The target is a winged helix-turn-helix transcriptional regulator from Crossiella.

Target sequence: MDEKDWQSMAAAARAMSGVWVPAVLFALSRSNGPLRFKQLVEQVRSADPEHGAPPDGRALYNSTLVQTLQIMERDGLVKREERVRTIPRVVTYELTESARKLIAVMGTVRDWRGLKQEDSPAGRVEWKSWR

Starting minibinder sequence: PPPPRRRLRRFSRRELKALITFIRRLIFWIQFEQRRRRRRGAETEEEEEEDERRRRNRAILERILEQLYEAMDNDDPEGQNRALEEFAEFLRNV

A model of the two together, with the target as the first chain:
Amino acid sequence: MDEKDWQSMAAAARAMSGVWVPAVLFALSRSNGPLRFKQLVEQVRSADPEHGAPPDGRALYNSTLVQTLQIMERDGLVKREERVRTIPRVVTYELTESARKLIAVMGTVRDWRGLKQEDSPAGRVEWKSWR
Amino acid sequence: PPPPRRRLRRFSRRELKALITFIRRLIFWIQFEQRRRRRRGAETEEEEEEDERRRRNRAILERILEQLYEAMDNDDPEGQNRALEEFAEFLRNV
């Protein structure tokens, strides 16, 4: 593998570390086209753990979704398009091809119950002691 | 003669933690879907093919994760590279 391939894999790993990232991926993968922010908020808030919601039941704040989308856009999972010549201004979000490849694996995985197991909130990884 | 050595990439502990978290999340998602599918059952030949694909993908990811943990326990950068090369290949082909 060259360094570009390593950087892509590391970027995917970082991008997938966000608590709400899976819920966004599922919402955009199920949509019939790009979603506006308000539509995406509604779908992510209605998600259950089968569709990527954190199992601990934490609430989604709009600012958290904005931040998640910015990170996902930077990491190449989401494409944001803005039509600046419309009134009102229209901004939409959709999956990139890289994200669709991840969804192929995730399409077989919609359960987050393992992430709330033991003594950790959703999204945390239990790690054995390194000796 | 031994094969030419490929360039080793040294992964930081932070990078390895992120990659392990990612692999474990993918395995978790497959496990959940497997449980969901058992409750509903496969109704079509396409659904049965999907179930088999999940089993194969889970086995690959579990093997990669075991290899990565073993390489980390042994402080084995070559083993870390091999495991992560397999993971990168998995991501390209899934």

Every structure and every effect on binding described here is computed; nothing has been measured.

In the first trial, L19Y and E33F enter helix 1 of the binder together. Leu19 packs on the target's Met9 and Ala13, while Glu33 only grazes Gly107, Arg110 and Asp111. What happens to binding when both become aromatic? The pair is predicted to bind better, and both substitutions are carried forward. Tyr19 keeps Met9 and Ala13, adds Ala10, and hydrogen-bonds to the backbone of Ala10. Phe33 now packs on Met106, Gly107, Asp111 and Trp112. A likely reason is that the two rings offer more surface to a largely greasy patch, though the trial cannot say which matters more.

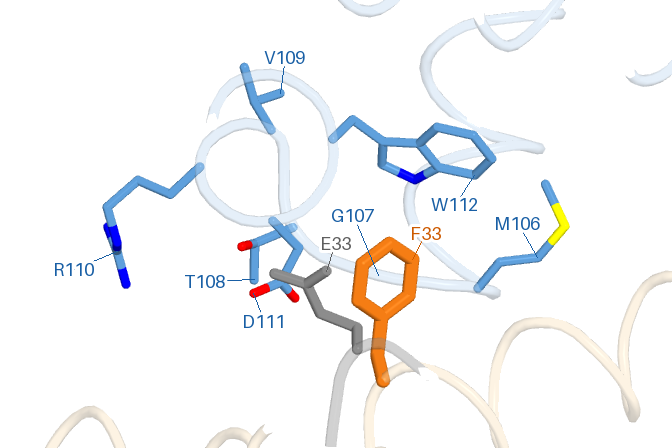
The substitution E33F, with the old side chain in gray, the new one in orange and target residues, including Met106, Asp111 and Trp112, in blue. The close-ups each come from a single predicted structure, whose polar contacts are dashed; the description keeps to bonds found in a majority of the models.

The next trial joins T21R on helix 1 with F87V on helix 3. Thr21 lies close to target Ser17 with little real contact, and Phe87 packs on Met9. Does a long charged side chain at one site and a smaller greasy one at the other help? The predicted effect is negative, so the parent sequence stays as it was. Arg21 finds no lasting partner. Val87 still reaches Met9, but Arg25 loses Pro22 and Ala88 loses Met9. Valine's smaller bulk may fill the space near Met9 less well.

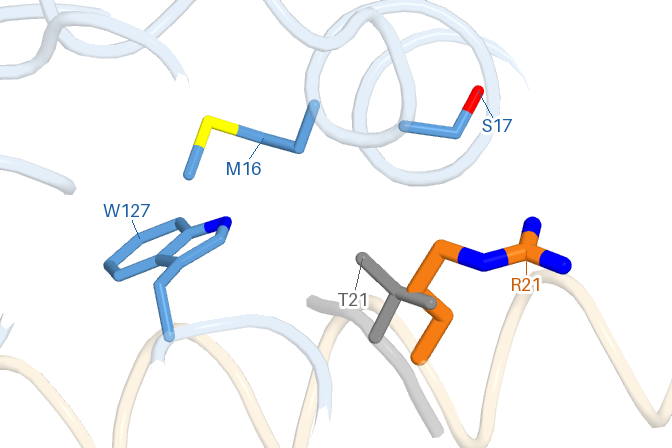
The substitution T21R near target residues Met16, Ser17 and Trp127.

Now take F11L, R24D and F32N at once. Phe11, in the loop before helix 1, packs on the target's Trp6; Arg24 brushes Glu126; Phe32 has no steady partner. Both Arg24 and Phe32 are on helix 1. How much should this triple matter? In silico it performs about level with the parent sequence, which is retained. Leu11 touches Trp6 only lightly, Asp24 touches nothing, and Asn32 just reaches Pro49. Elsewhere Trp29 gains Met16 and Asn81 gains Trp6, while Glu85 loses Trp6. Small gains and losses may simply cancel.

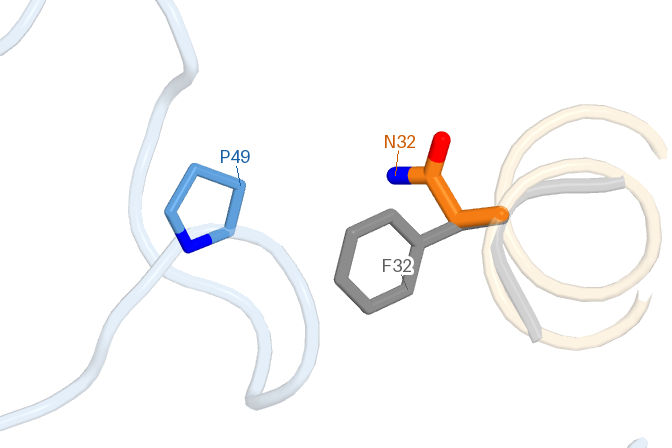
The substitution F32N beside target residue Pro49, with the old binder laid onto the new pose.

What if Arg24 becomes uncharged instead, through R24N, while D73Y places an aromatic ring on helix 2? Arg24 again offers only a light touch to target Glu126, and Asp73 meets nothing. No real change is predicted, and neither substitution is kept. Asn24 and Tyr73 both lack steady contacts with the target, so there is little through which either could act.

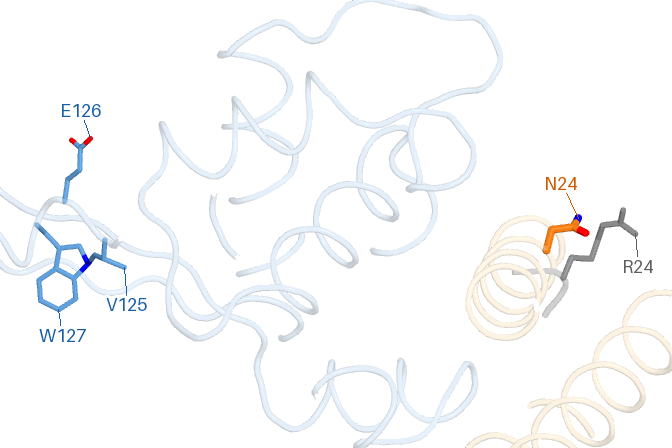
The substitution R24N near target residues Val125, Glu126 and Trp127.

Two acidic residues change in the following trial, E50K on helix 2 and E85D on helix 3. The binder's Glu50 packs on target Thr108 and forms a salt bridge with Arg110; Glu85 packs on Met1 and Trp6. Can the interface absorb a reversed charge and a shortened side chain? The pair is expected to hurt badly, and the parent sequence is unchanged. The model no longer places the binder with confidence, so there are no new contacts to read. Lysine would repel Arg110 where glutamate attracts it, which may contribute, but the share owed to E85D is unknown.

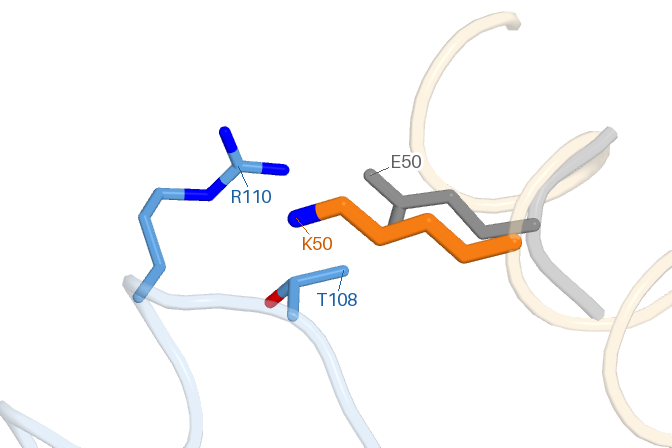
The substitution E50K near target residues Thr108 and Arg110, with the variant laid onto the earlier design's pose.

Next come W29Y and F32R on helix 1, with N93S near the end of helix 3. Trp29 packs on the target's Met106 and Pro121, whereas Phe32 and Asn93 have no steady contact. Is binding improved or weakened? The triple outperforms the parent sequence in silico, and all three substitutions are carried forward. Tyr29 packs on Pro22, Phe26, Met106 and Trp112. Arg32 forms a salt bridge with the target's Glu50 and hydrogen-bonds to Ser120, and Arg39 gains a salt bridge with Glu118. Opposite charges probably favor Arg32, but its effect is not separated from that of Tyr29. Ser93 touches nothing.

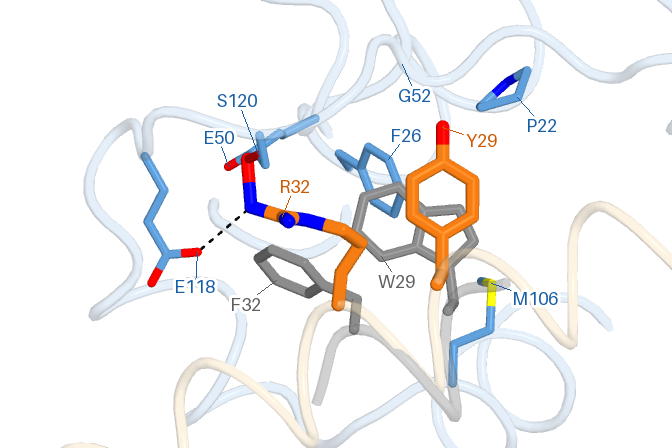
The substitutions W29Y and F32R, with target residues including Pro22, Phe26, Glu50, Met106 and Ser120.

What follows from R13Q, Y29N and E50K together? Arg13, on helix 1, packs on target Trp130. Tyr29 holds the greasy group just described, and the binder's Glu50 now sits uncomfortably near Asp111, a like charge. The predicted result is a loss, and the parent sequence stands. Gln13 and Lys50 have no steady contact, and Asn29 merely grazes Met106. Asparagine is small and polar, so it probably suits the greasy surroundings of position 29 poorly. Relieving the clash of charges at position 50 does not rescue the combination.

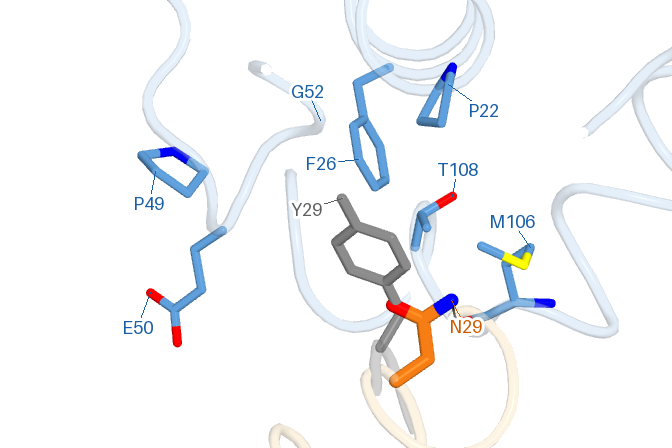
The substitution Y29N near target residues including Pro22, Phe26, Gly52 and Met106.

Consider R25F on helix 1 with E50M on helix 2. Arg25 hydrogen-bonds to the backbone of target Met16 and Gly18 and packs on Pro22, while Glu50 remains close to Asp111. Would two greasier side chains serve better? They are predicted to bind worse, so neither is retained. Phe25 packs on Met16, Pro22 and Met106, and Met50 on Asp111 and Trp112; Tyr29 even gains a hydrogen bond to Arg110. More packing does not bring a better prediction here, perhaps because phenylalanine cannot replace arginine's hydrogen bonds.

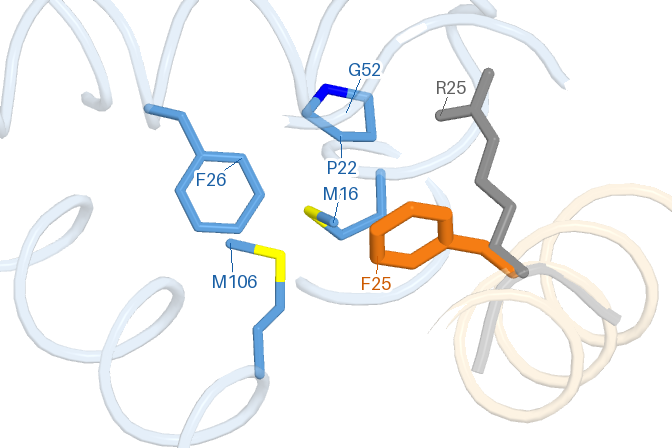
The substitution R25F near target residues including Met16, Pro22 and Met106, with the old binder laid onto the new pose.

Suppose both helix 1 tyrosines become basic, through Y19K and Y29R. Tyr19 packs on target Met9, Ala10 and Ala13 and hydrogen-bonds to the backbone of Ala10; Tyr29 packs on Pro22, Phe26, Met106 and Trp112. Can positive charge take over either role? The double variant is predicted to bind far worse, leaving the parent sequence in place. The binder settles in a different pose, with Lys19 free of steady contact and Arg29 against Trp130. Charged side chains are likely a poor match for these mostly greasy surroundings.

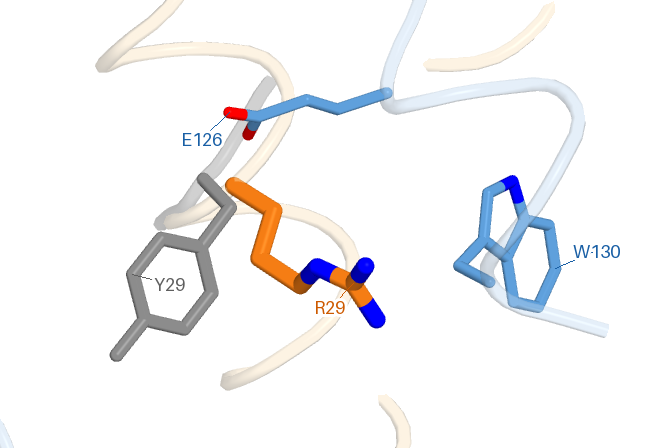
The substitution Y29R near target residues Glu126 and Trp130, with the old binder laid onto the new pose.

How do Y69I on helix 2 and L91I on helix 3 fare as a pair? Tyr69 packs on the target's Trp130, and Leu91 on Met9. The pair underperforms in silico, and the parent sequence remains. Ile69 loses Trp130, as do Lys17, Ile20 and Met72. Ile91 loses Met9 and only skims Lys101 and Val105. Isoleucine is as greasy as leucine, so at position 91 a difference in shape may matter more than polarity, but the two changes are not separated.

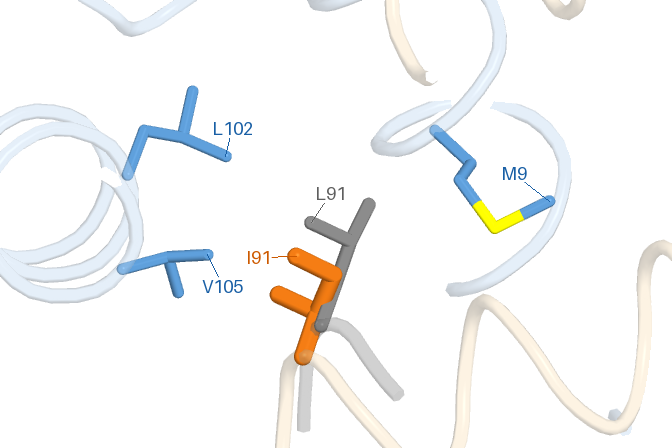
The substitution L91I near target residues Met9, Leu102 and Val105.

One residue changes alone in the next trial: R54L, on helix 2. Arg54 forms a salt bridge with target Asp111. What is the effect of exchanging that charge for a greasy side chain? It is a predicted gain, and R54L joins the parent sequence. Leu54 packs on Gly107, Tyr29 gains Gly52, and Asn57 hydrogen-bonds to the backbone of Val105. Lys17 and Ile20 lose Trp130, and Arg32 loses its salt bridge with Glu50. A greasy side chain gives up water more cheaply than a charged one, which may outweigh the lost salt bridge.

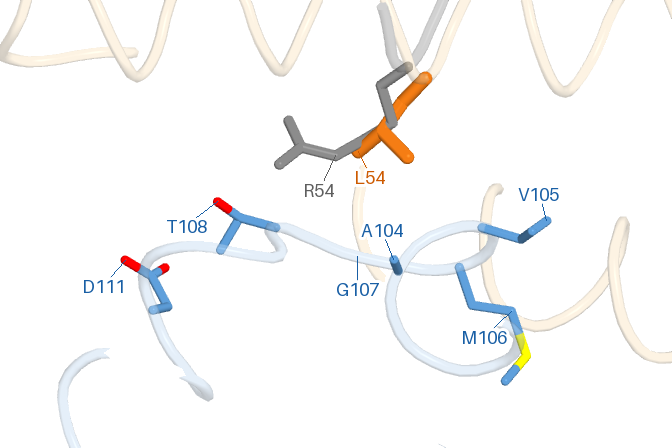
The substitution R54L near target residues including Val105, Gly107 and Asp111.

Four substitutions arrive together next: Y29T on helix 1, E50L on helix 2, F87V on helix 3 and V94L in the closing loop. Tyr29 packs on target Pro22, Phe26, Gly52 and Met106. Glu50 packs on Thr108 and hydrogen-bonds to the backbone of Val109; Phe87 packs on Met9, and Val94 on Lys101 and Val105. Does the interface survive? A large loss is predicted, and none of the four is kept. The binder has no dependable placement in the model. Threonine has no ring to fill the site of Tyr29, a plausible part of the problem, but the blame cannot be divided.

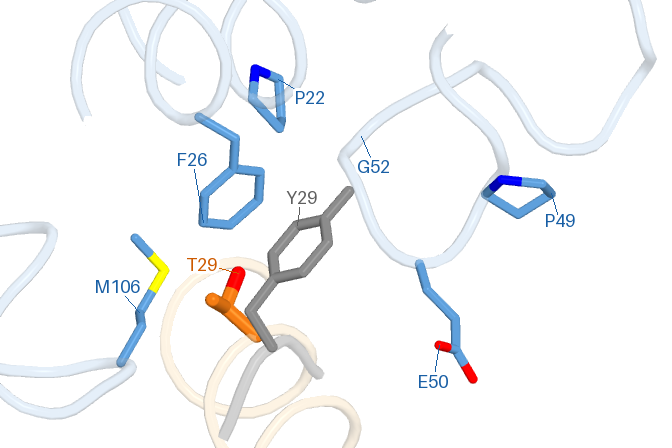
The substitution Y29T near target residues including Pro22, Phe26 and Met106, with the variant laid onto the earlier design's pose.

What do I30F, E85D and S93T do in combination? Ile30, on helix 1, packs on the target's Val105 and Met106; Glu85, on helix 3, packs on Met1 and Trp6; Ser93 has no steady partner. The predicted effect is strongly negative, so the parent sequence does not change. Phe30 keeps Val105 but loses Met106, Asp85 hardly reaches Met1 and Trp6, and Thr93 still touches nothing. Tyr29 also lets go of Pro22 and Gly52. Aspartate is shorter than glutamate, which may explain the weaker contact at position 85, though not necessarily the whole loss.

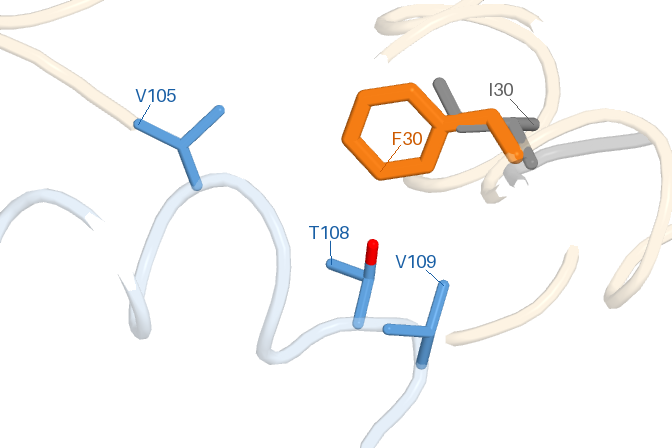
The substitution I30F near target residues Val105, Thr108 and Val109, with the old binder laid onto the new pose.

Then R25D and E85F are tried together. Arg25 hydrogen-bonds to the backbone of target Met16 and Gly18 and packs on Met16 and Pro22, and Glu85 packs on Met1 and Trp6. Will an acid at one position and a ring at the other be tolerated? The pair is expected to hurt severely, and the parent sequence is kept. The model gives no trustworthy placement, so no new contacts can be described. Aspartate is shorter than arginine and opposite in charge, so it probably cannot do the same job.

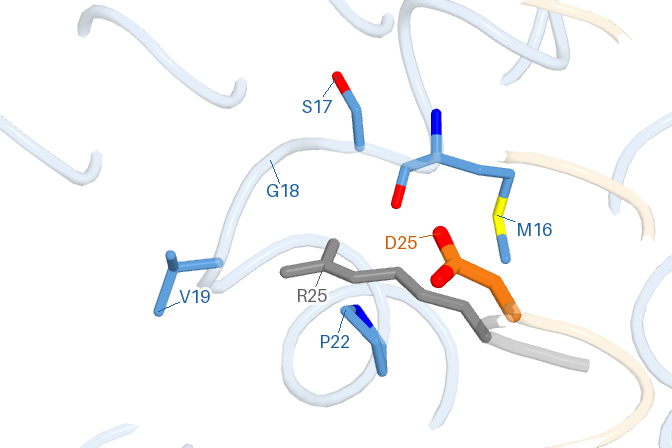
The substitution R25D near target residues Met16, Ser17, Gly18, Val19 and Pro22.

Helix 1 takes four substitutions in the next trial: Y19S, Y29V, I30G and F33H. Tyr19 packs on target Met9, Ala10 and Ala13; Tyr29 on Pro22, Phe26, Gly52 and Met106; Ile30 on Val105 and Met106; and Phe33 on Gly107 and Thr108. How does binding respond? The set is predicted to bind far worse and is set aside. Again the modelled placement is unreliable. Together the changes remove much of the greasy bulk along the helix, a reasonable explanation for the loss, but no single residue can be held responsible.

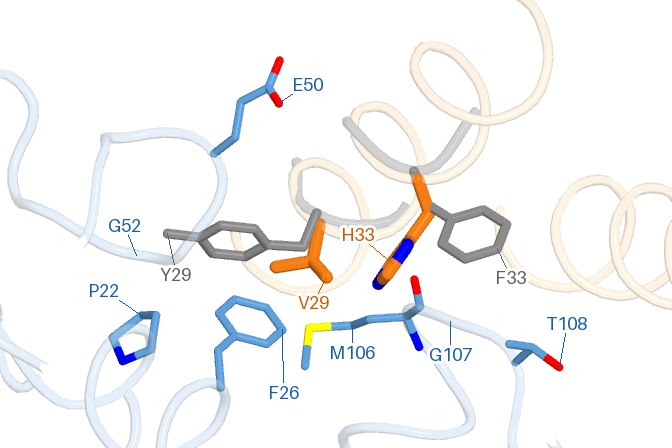
The substitutions Y29V and F33H near target residues including Pro22, Phe26, Met106 and Gly107, with the variant laid onto the earlier design's pose.

Is the exact basic residue important at position 92 of helix 3? R92K tests this alone; Arg92 forms a salt bridge with the target's Asp5. The outcome is predicted to be essentially even, and the parent sequence keeps arginine. Lys92 forms the same salt bridge, so positive charge appears to be what counts here. Small shifts elsewhere bring Arg36 onto Trp112 and Leu54 onto Met106, with no clear benefit.

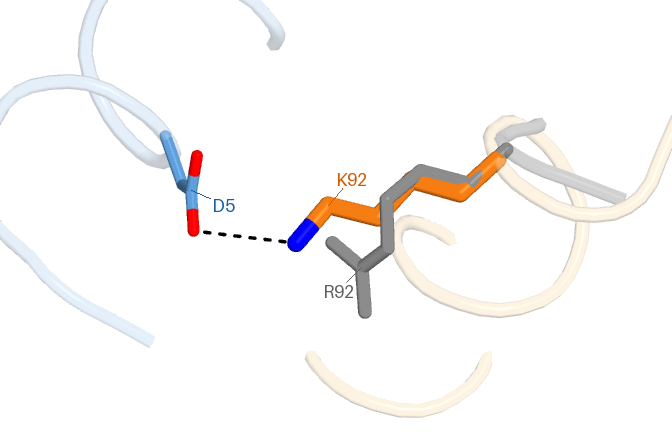
The substitution R92K beside target residue Asp5, with the old binder laid onto the new pose.

Finally, E15V and R36F on helix 1 combine with L54A on helix 2 and A88Y on helix 3. Glu15 touches nothing; Arg36 forms a salt bridge with target Glu50; Leu54 packs on Gly107; Ala88 packs on Met1 and Met9. Does the combination help? A gain is predicted, and all four are carried forward. Phe36 packs on Glu50, Val109 and Trp112. Tyr88 adds Asp5 to Met1 and Met9, with a hydrogen bond to Asp5. Val15 and Ala54 have no steady contact. The larger aromatic surfaces at positions 36 and 88 are the likeliest source of the gain, but no variant isolates them.

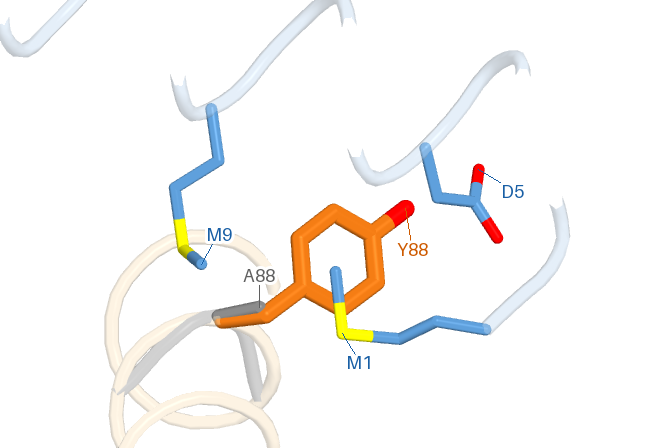
The substitution A88Y near target residues Met1, Asp5 and Met9, with the old binder laid onto the new pose.

This last sequence is the best of the series, predicted to bind far better than the starting one. It carries E15V, L19Y, W29Y, F32R, E33F, R36F, R54A, A88Y and N93S.

Best sequence: PPPPRRRLRRFSRRVLKAYITFIRRLIFYIQRFQRFRRRRGAETEEEEEEDERARRNRAILERILEQLYEAMDNDDPEGQNRALEEFYEFLRSV

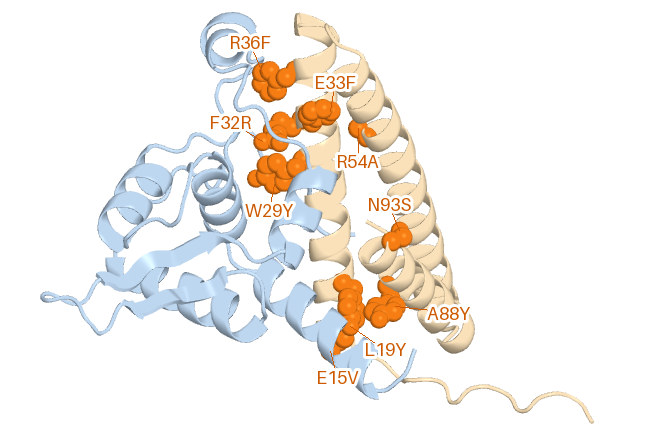
The whole complex, with the target in pale blue, the binder in pale orange and the side chains that differ from the start as orange spheres.

What, then, does this target want from a binder? The predictions favor a helix 1 with aromatic side chains at positions 19, 29, 33 and 36. Tyr19 meets Met9, Ala10 and Ala13, and Tyr29 meets Pro22, Phe26, Gly52 and Met106. Every trial that puts a charged, small or non-aromatic residue at position 29 is predicted to do worse, always alongside other changes. Arginine looks best at position 25, where it hydrogen-bonds to the backbone of Met16 and Gly18; both replacements come out worse, again in combinations. Arg32 suits the area around the target's Glu50.

On helix 3, the predictions favor Glu85 against Met1 and Trp6, Phe87 against Met9, Tyr88 beside Asp5, and a positive charge at position 92. On helix 2, position 54 does better without its arginine, the one gain traced to a single substitution. Changes to the binder's Glu50 appear only in losing combinations, so caution there is sensible but unproven. Positions 24 and 73 seem to matter little, and contacts with Trp130 seem dispensable, since the best design has none. Above all, avoid placing charged or small polar side chains where the tyrosines of helix 1 meet greasy surface, and do not assume that added packing can repay a lost hydrogen bond.